# Side-chain swaps in a nanobody against a GspG domain protein

The target was the type II secretion system protein GspG C-terminal domain-containing protein of *Oceanidesulfovibrio indonesiensis*.

Target sequence: MMQSFVTKLLALGLSLGLIAGNAEDIERFYHEVTAQTLYVVSAMDMRNIGMMLDYEYVRTGRYPDKSRFEDWMRKTFKENQSRELALDVWGTPWEYSTSAKGKTFRLVSAGPDTLHGTDDDLVYTGP

Starting nanobody (numbered sequentially, like the target): QVQLVESGGGVVQPGRSLRLSCAASGSTFGIYNMGWYRQAPGKQRELVASINIGDGRTNYADSVKGRFTISRDNSKNTMYLQMNSLKPEDTAVYYCYALKLDFDLSGGPKVYRYWGQGTQVTVSS

Computed backbone of the complex, before any changes:
């Protein structure tokens, strides 16, 4: 019977920690894997949002205004998905902006430090 | 799959303190971040404080820095917000939240967000 990826990863981490005899090493390993995996999920979330923004642009000729972005998100994604996409994976609101006349957009995650305008900001732009 | 229950809200005079609690239950493995949002009537929801479970790093809104302290009991899935020197501007519904990373072999990694139902904090004379 196939075990989930998470179960296998945890079993490996537990085994390595038991060999080393240090529960702190197991916890650190899990934290490191989690931290790296969050970048992957961030990229997936930002791509999902960006693709639907591009669809809106094709449909209407412009990206939604900043003031309408939150409402647009709720209307565009299924209820559970819009709830999951309301914040970046680090718990910080997205920064969203458009250029003049709504022809380009910029979507920014504050990244792990949760501070916008810093080196770990993650940026997705369109078209 | 994760339930969050807030407690500790109430009505207090300016300058007083409150301590909010958020207890997480259910499938809590994989929670990597917890925190508090608040929403005053007619205003957008704003992040108040958060804590990273793995390294303990905290983040605070500028409006609460130095007055509020977020903490977590490692032996329990309970997070706290100590709110000192309360001001009328702190009046809001306070929501606990949690971020959970999970893996689905057919869907890959995904982050789930859970919210509590909120607890009212009112600061008035």
């Amino acid at each position: 019977m196939m075990q989930s990826f998470v179960t296998k990863l945890l079993a490996l981490g537990l085994s390595l920690g038991l060999i080393a005899g240090n529960a702190e090493d197991i916890e650190r390993f899990y934290h490191e894997v989690t931290a790296q995996t969050l970048y992957v999920v961030s990229a997936m979330d930002m791509r999902n949002i960006g693709m639907m923004l591009d669809y809106e642009y094709v449909r209407t000729g412009r990206y939604p205004d900043k003031s309408r972005f939150e409402d647009w998100m709720r209307k565009t994604f299924k209820e559970n998905q819009s709830r999951e996409l309301a914040l970046d994976v680090w718990g910080t609101p997205w920064e969203y902006s458009t250029s003049a006349k709504g022809k380009t957009f910029r979507l920014v995650s504050a990244g792990p430090d949760t501070l916008h305008g810093t080196d770990d900001d993650l940026v997705y732009t369109g078209p | 799959q994760v339930q969050l229950v807030e407690s500790g809200g109430g009505v207090v005079q300016p300058g007083r303190s409150l301590r909010l609690s958020c207890a997480a239950s259910g499938s809590t493995f994989g929670i990597y971040n917890m925190g508090w949002y608040r929403q005053a009537p007619g205003k957008q929801r704003e992040l108040v404080a958060s804590i990273n479970i793995g390294d303990g790093r905290t983040n605070y809104a500028d409006s609460v820095k130095g007055r509020f302290t977020i903490s977590r009991d490692n032996s329990k899935n309970t997070m706290y917000l100590q709110m000192n020197s309360l001001k009328p501007e702190d009046t809001a519904v306070y929501y606990c939240y949690a971020l959970k990373l999970d893996f689905d072999l057919s869907g890959g990694p995904k982050v789930y967000r859970y919210w509590g139902q909120g607890t009212q904090v009112t600061v008035s004379s």

All structures and binding outcomes here were predicted computationally, and none was measured.

## CDR1 and CDR3 along the target's helices and loops

The first step combined Y32H and V111A. In CDR1, Y32 had packed against target T34 and L38 and hydrogen-bonded to the backbone of target V89, while V111 in CDR3 had rested on target V41 and V89. Under these swaps, predicted affinity fell sharply, and the complex could not be modelled reliably. Shrinking two side chains around target V89 may have removed too much packing, although their effects could not be separated. The starting design remained the template, the best design so far.

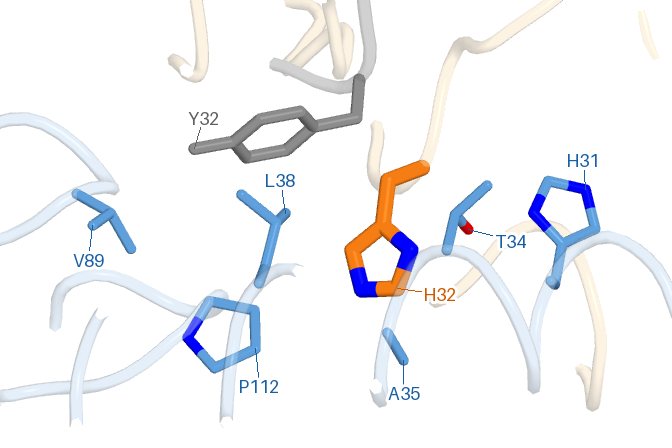
Y32H near target H31, T34, L38 and V89, with the old side chain in gray, the new in orange and target residues in blue. Each close-up shows one of several predicted models, with close polar atoms joined by dashes; some don't hold up in repeat predictions, and the text doesn't count them.

Next came D55N in CDR2 with L105P and K110E in CDR3, whose original residues only grazed target H31, Q3 and V41, respectively. Introducing them left predicted affinity essentially unchanged, and the template stood. N55 and P105 made no lasting contact, and E110 merely brushed target R83. These positions were probably too peripheral to matter much.

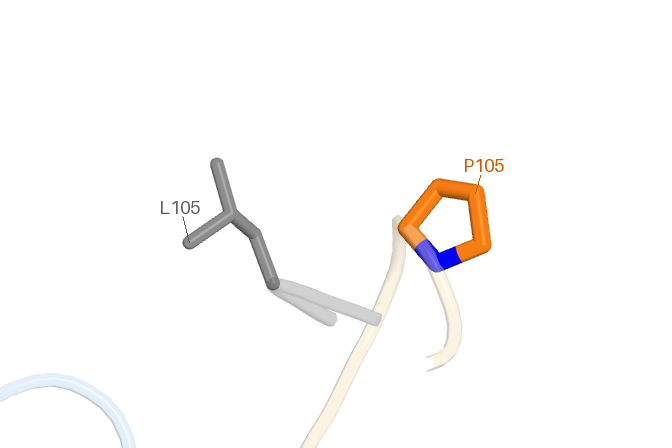
L105P, with the old binder laid onto the new pose and no target residue near enough to draw.

The third step paired F103L and R113Q in CDR3. F103 had packed on target V6. R113 had lain against target L87 and formed hydrogen bonds involving the backbone at target E84, L87 and D88. Relative to the template, predicted affinity was raised, and both swaps were carried forward. L103 now packed on target Y30. Q113 lay against target R83 and E84, made a backbone-to-backbone hydrogen bond with target S82 and bonded to the E84 backbone. Binder V111 also gained packing and a backbone hydrogen bond at target R83. A closer fit along this loop may explain the gain, but neither swap was tested alone.

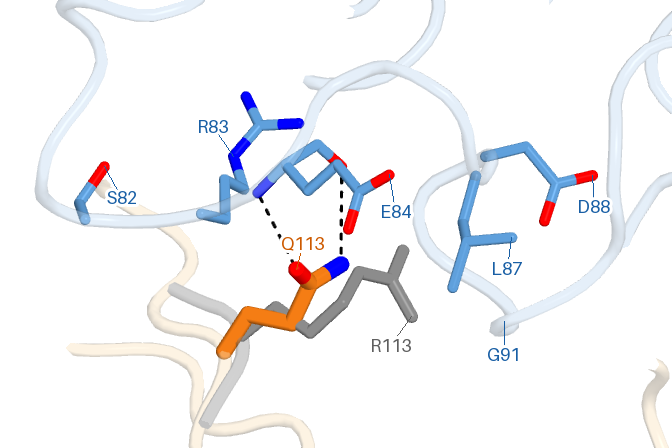
R113Q beside target S82, R83, E84, L87 and D88.

L99F, L103F and Q113D followed, all in CDR3. L99 had packed on target W90, L103 on target Y30, and Q113 along target S82 to E84. Against the target, this made for a far worse predicted binder, which was discarded. F99 spread across target V89, W90 and G91, F103 scarcely reached target T37, and D113 kept only its packing on target R83. The binder shifted, gaining packing between N59 and target T114 but losing that of Y32 on target T34 and W115 on target L87. The bulkier ring at 99 may have displaced it, though the cause was not isolated.

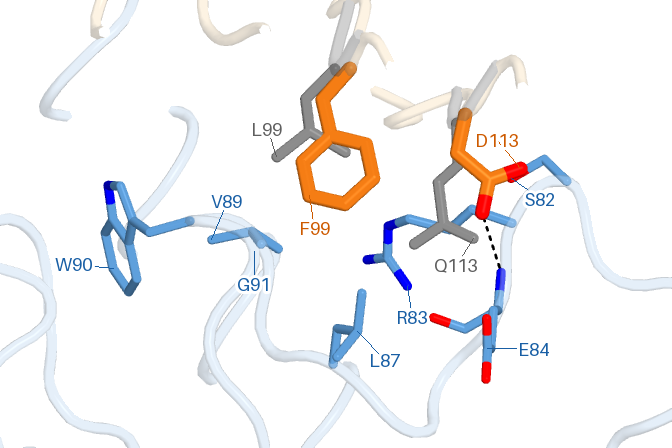
Q113D and L99F with target S82 to E84, L87 and V89 to G91.

P109S replaced a CDR3 proline that packed on target T37 and V41. With the template as the baseline, predicted affinity held about level, and the swap was not adopted. S109 only skimmed target T37, and binder V111 lost its packing on target V41, while binder N59 gained packing on target L115. Either that gain compensated or the contacts around target V41 contributed little.

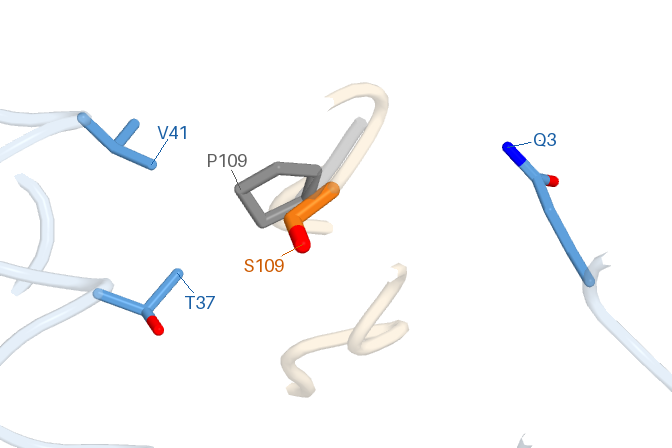
P109S near target Q3, T37 and V41.

L99S and L105S then replaced two CDR3 leucines, one seated on target W90 and the other just reaching target Q3. As far as predicted binding went, the pair was strongly detrimental and was dropped. No dependable pose emerged. Since position 105 had tolerated proline, L99S was the likelier cause: a small polar serine cannot cover a tryptophan ring as leucine does.

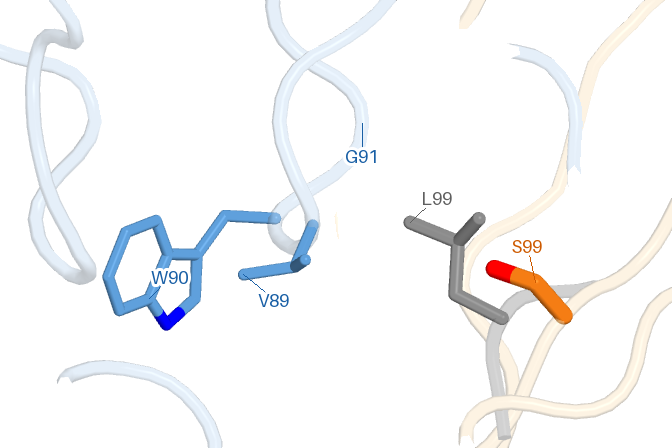
L99S next to target V89, W90 and G91.

## Around the target helix bearing Y30 and T34

The seventh step joined Y32R with S106R in CDR3. Y32 had packed on target T34, L38 and V89 and bonded to the V89 backbone, whereas S106 lightly touched target Q3. Under these swaps, predicted affinity dropped steeply, so the template was retained. R32 hydrogen-bonded to target H31 and kept target T34 but left L38 and V89, and R106 found no stable partner. Binder F29 lost target Y30, although binder Y37 and Y97 gained contacts along target V89 to G91. A flexible, charged arginine probably substituted poorly for a ring bridging helix and loop.

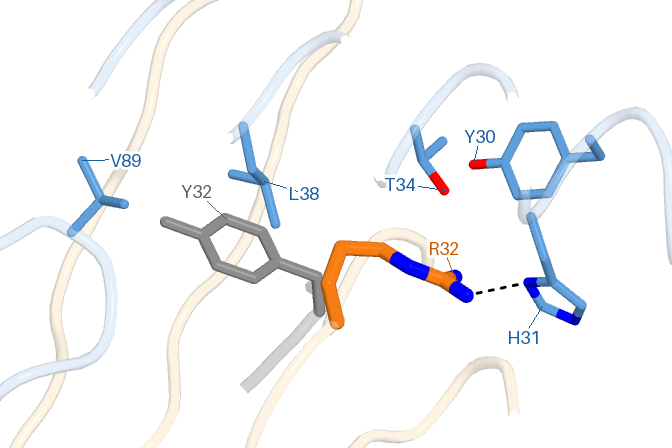
Y32R with target Y30, H31, T34, L38 and V89.

G30L added a side chain where a CDR1 glycine had grazed target Y30. Introducing it lowered predicted affinity, and it was set aside. L30 made only glancing contact with target Y30 and T34, while framework W115 lost its packing on target L87. The added bulk may have nudged the binder without supplying useful packing in return.

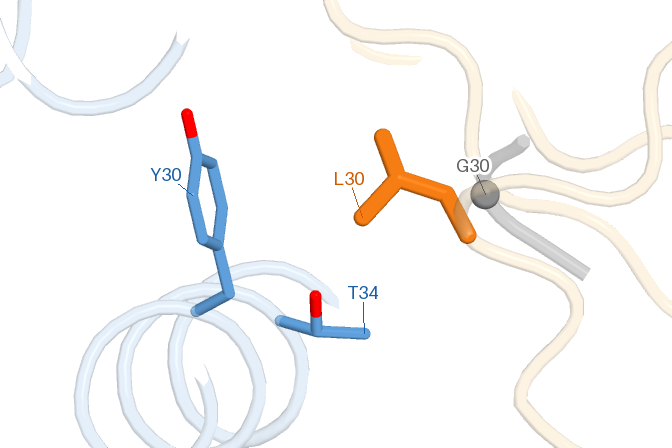
G30L beside target Y30 and T34.

G30W changed the same glycine, together with Y112H at a CDR3 residue packed on target S82. Relative to the template, predicted affinity was lowered, and neither swap was kept. W30 packed on target L10 and Y30, and H112 preserved the S82 contact, but binder W115 again parted from target L87. That recurring loss suggested that bulk at position 30 disturbed the wider fit, even when it added local contacts.

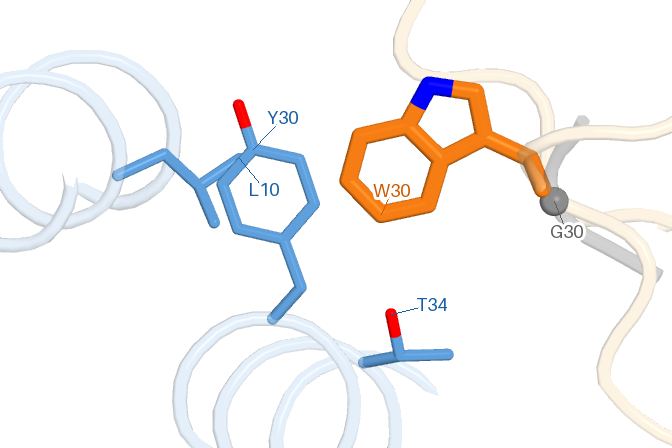
G30W near target L10, Y30 and T34.

K100Q removed a positive charge from a CDR3 position with no persistent target contact. It made for a better predicted binder and entered the template. Q100 made no persistent contact either, so the contacts did not explain the gain. An indirect effect on loop shape or charge was possible.

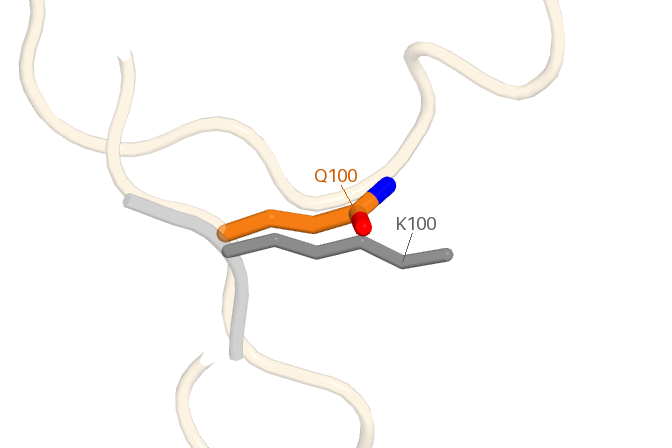
K100Q, with no target residue close enough to be shown.

L101M altered the neighbouring leucine, which packed on target T34 and T37. With the updated template as the baseline, it lowered predicted affinity and was rejected. M101 kept target T34 and gained a backbone hydrogen bond with target Y30, but lost T37. Leucine's shape apparently fitted the two threonines better than the longer, more flexible methionine did.

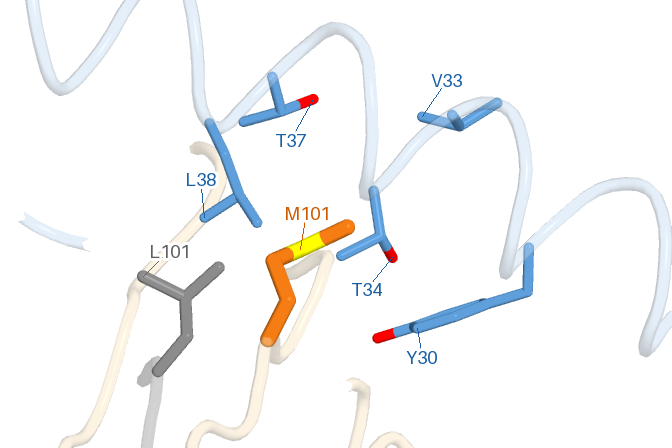
L101M among target Y30, V33, T34, T37 and L38.

The twelfth step made three CDR3 swaps: L101I, L103I and P109H. In the current template all three original residues packed on target T37, with L101 also on target T34 and P109 on target V41. For predicted binding, the combination was severely detrimental and went no further. The model found no trustworthy placement for the binder. Isoleucine branches closer to the backbone than leucine, and histidine is larger than proline, so together they may have spoiled the fit around target T37.

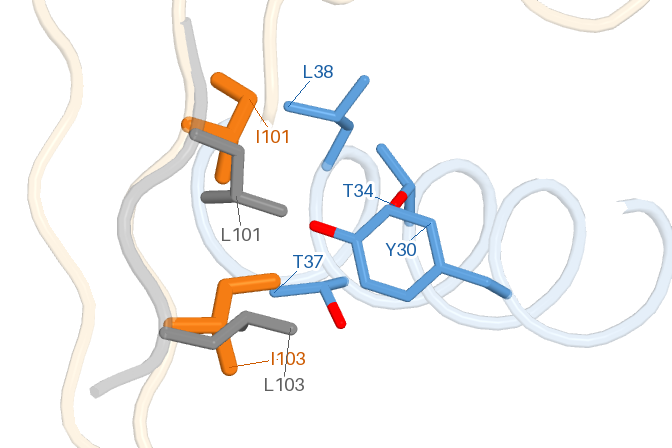
L103I and L101I laid onto the earlier design's pose, with target Y30, T34, T37 and L38.

Y32T changed only the tyrosine that spanned target T34, L38 and V89. Under this swap, predicted affinity went down, and the tyrosine stayed. T32 packed on target L38 alone, without the hydrogen bond to the V89 backbone. Threonine was presumably too short to bridge helix and loop, which supported a role for tyrosine's particular reach and shape.

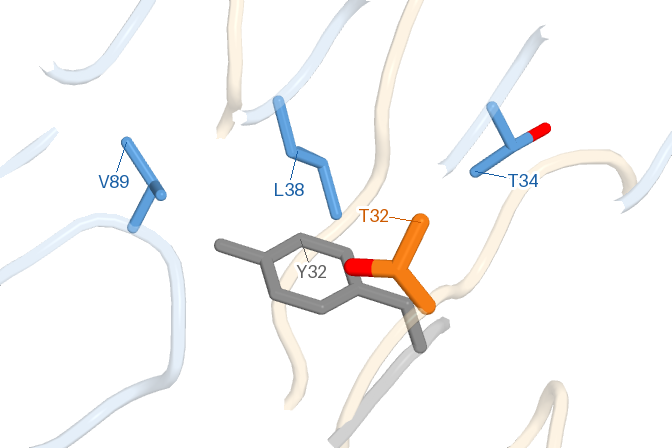
Y32T with target T34, L38 and V89.

## The target's loops, N-terminus and T34 helix

The next step combined T28I in CDR1, S50P in CDR2 and Q113D in CDR3. T28 had no regular contact, S50 brushed target T114, and Q113 ran along target S82 to E84. Introducing the three raised predicted affinity, and all joined the template. I28 still lacked a steady partner, but P50 packed on target T114 and framework R45 gained packing on target L87. Binder D113 retained the hydrogen bonds to the target S82 and E84 backbone and the packing on R83, despite lying near the like charge of E84. The added packing may have helped, though no single swap could be credited. Aspartate at 113 was evidently tolerable here, making it a less likely sole cause of the loss in the fourth step.

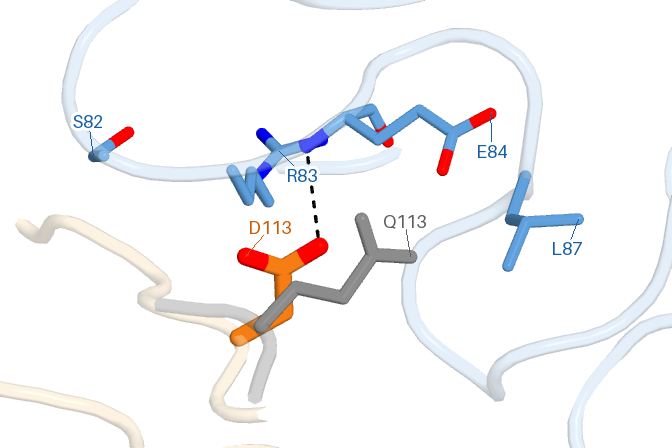
Q113D beside target S82, R83, E84 and L87.

S27L replaced a CDR1 serine that packed on target Q3. Relative to the template, predicted affinity was neither clearly raised nor lowered, and serine was retained. L27 packed on target M1 instead, apparently trading one modest contact at the target's N-terminus for another.

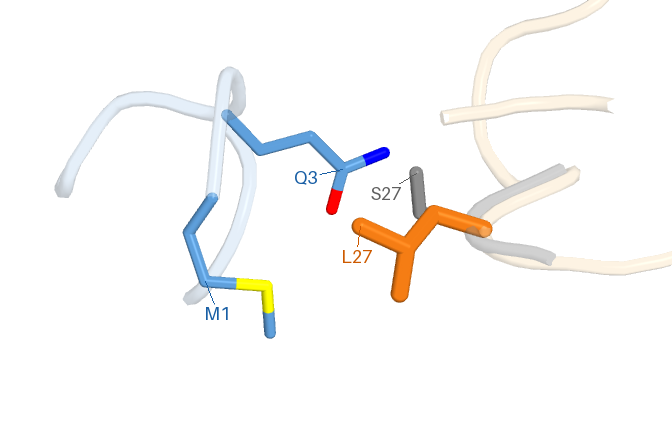
S27L near target M1 and Q3.

Y32D, L101V and D104V came together. Y32 had bridged target T34, L38 and V89, L101 had covered target T34 and T37, and D104 in CDR3 had packed on target S4. The result was a much worse predicted binder, which was discarded. D32 kept only target T34, V101 lay on target T34 and L38, and V104 had no lasting contact. Binder S27 and F29 also lost their contacts with target Q3, and F29 its packing on target T7. Shortening both 32 and 101 plausibly loosened the helix contact, in keeping with the single swaps at those positions.

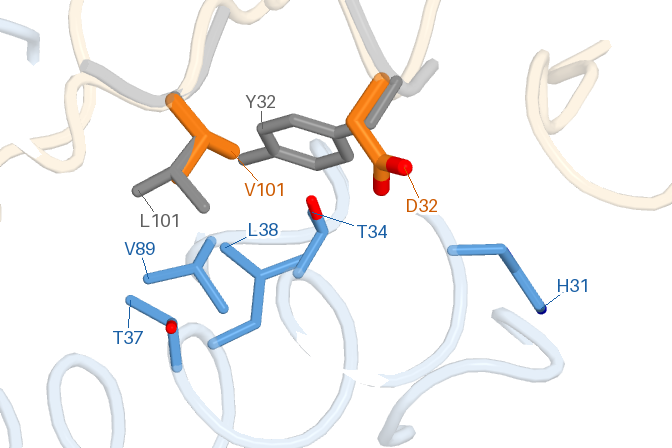
L101V and Y32D with target H31, T34, T37, L38 and V89.

N59S shortened a CDR2 residue that hydrogen-bonded to target T114 and the backbone of target D113, and packed on target L115. With the template as the baseline, predicted affinity stayed about the same, and the swap was not taken up. S59 kept the T114 and L115 contacts, while its bond to target D113 disappeared, as did the packing of binder S27 on target Q3. A small polar side chain seemed sufficient here.

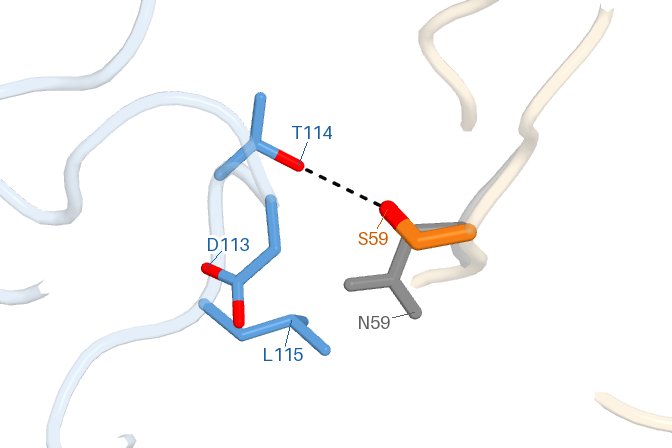
N59S with target D113, T114 and L115.

## The interface as a whole

The best design came from the fourteenth step and differed from the start by T28I, S50P, K100Q, F103L and R113D. It was predicted to bind far better than the starting nanobody, with a confidently modelled interface.

Final sequence: QVQLVESGGGVVQPGRSLRLSCAASGSIFGIYNMGWYRQAPGKQRELVAPINIGDGRTNYADSVKGRFTISRDNSKNTMYLQMNSLKPEDTAVYYCYALQLDLDLSGGPKVYDYWGQGTQVTVSS

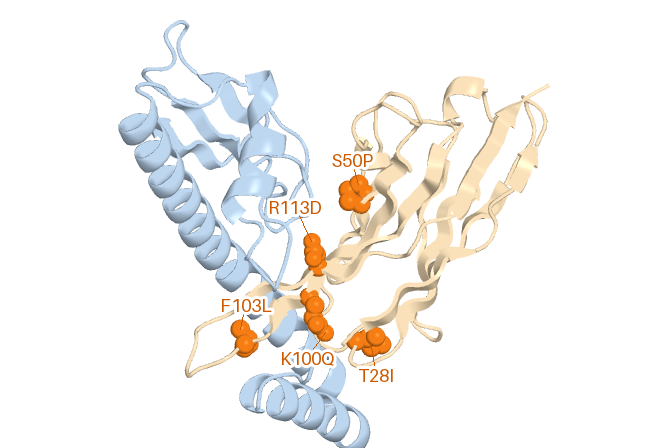
The final complex, with the target in pale blue, the binder in pale orange and the side chains changed from the start as orange spheres.

The predictions favored tyrosine at binder position 32, bridging target T34, L38 and V89, and leucine at 101, on target T34 and T37. Each was supported by a single swap. Leucine at 99, against target W90, also appeared important, although its larger and smaller replacements were tried only in combinations. Binder positions 111 and 113 followed the target's S82 to E84 loop largely through backbone hydrogen bonds, with glutamine or aspartate acceptable at 113. Neutral glutamine was preferred to lysine at 100, and asparagine or serine served at 59. L103 and P50 belonged to improved designs without being tested alone.

Other modelled contacts were never probed directly. Binder F29 packed on target T7, L10, A11, L14 and Y30, and binder D102 hydrogen-bonded to target S4 and T7. Framework Y37, R45 and W115 gathered on target L87, with R45 also forming salt bridges to target E70 and E84.

Overall, the predictions favored preserving these contacts, keeping glycine at binder position 30 rather than a bulky residue, and avoiding replacement of Y32, L99 or L101, even by side chains of similar chemistry.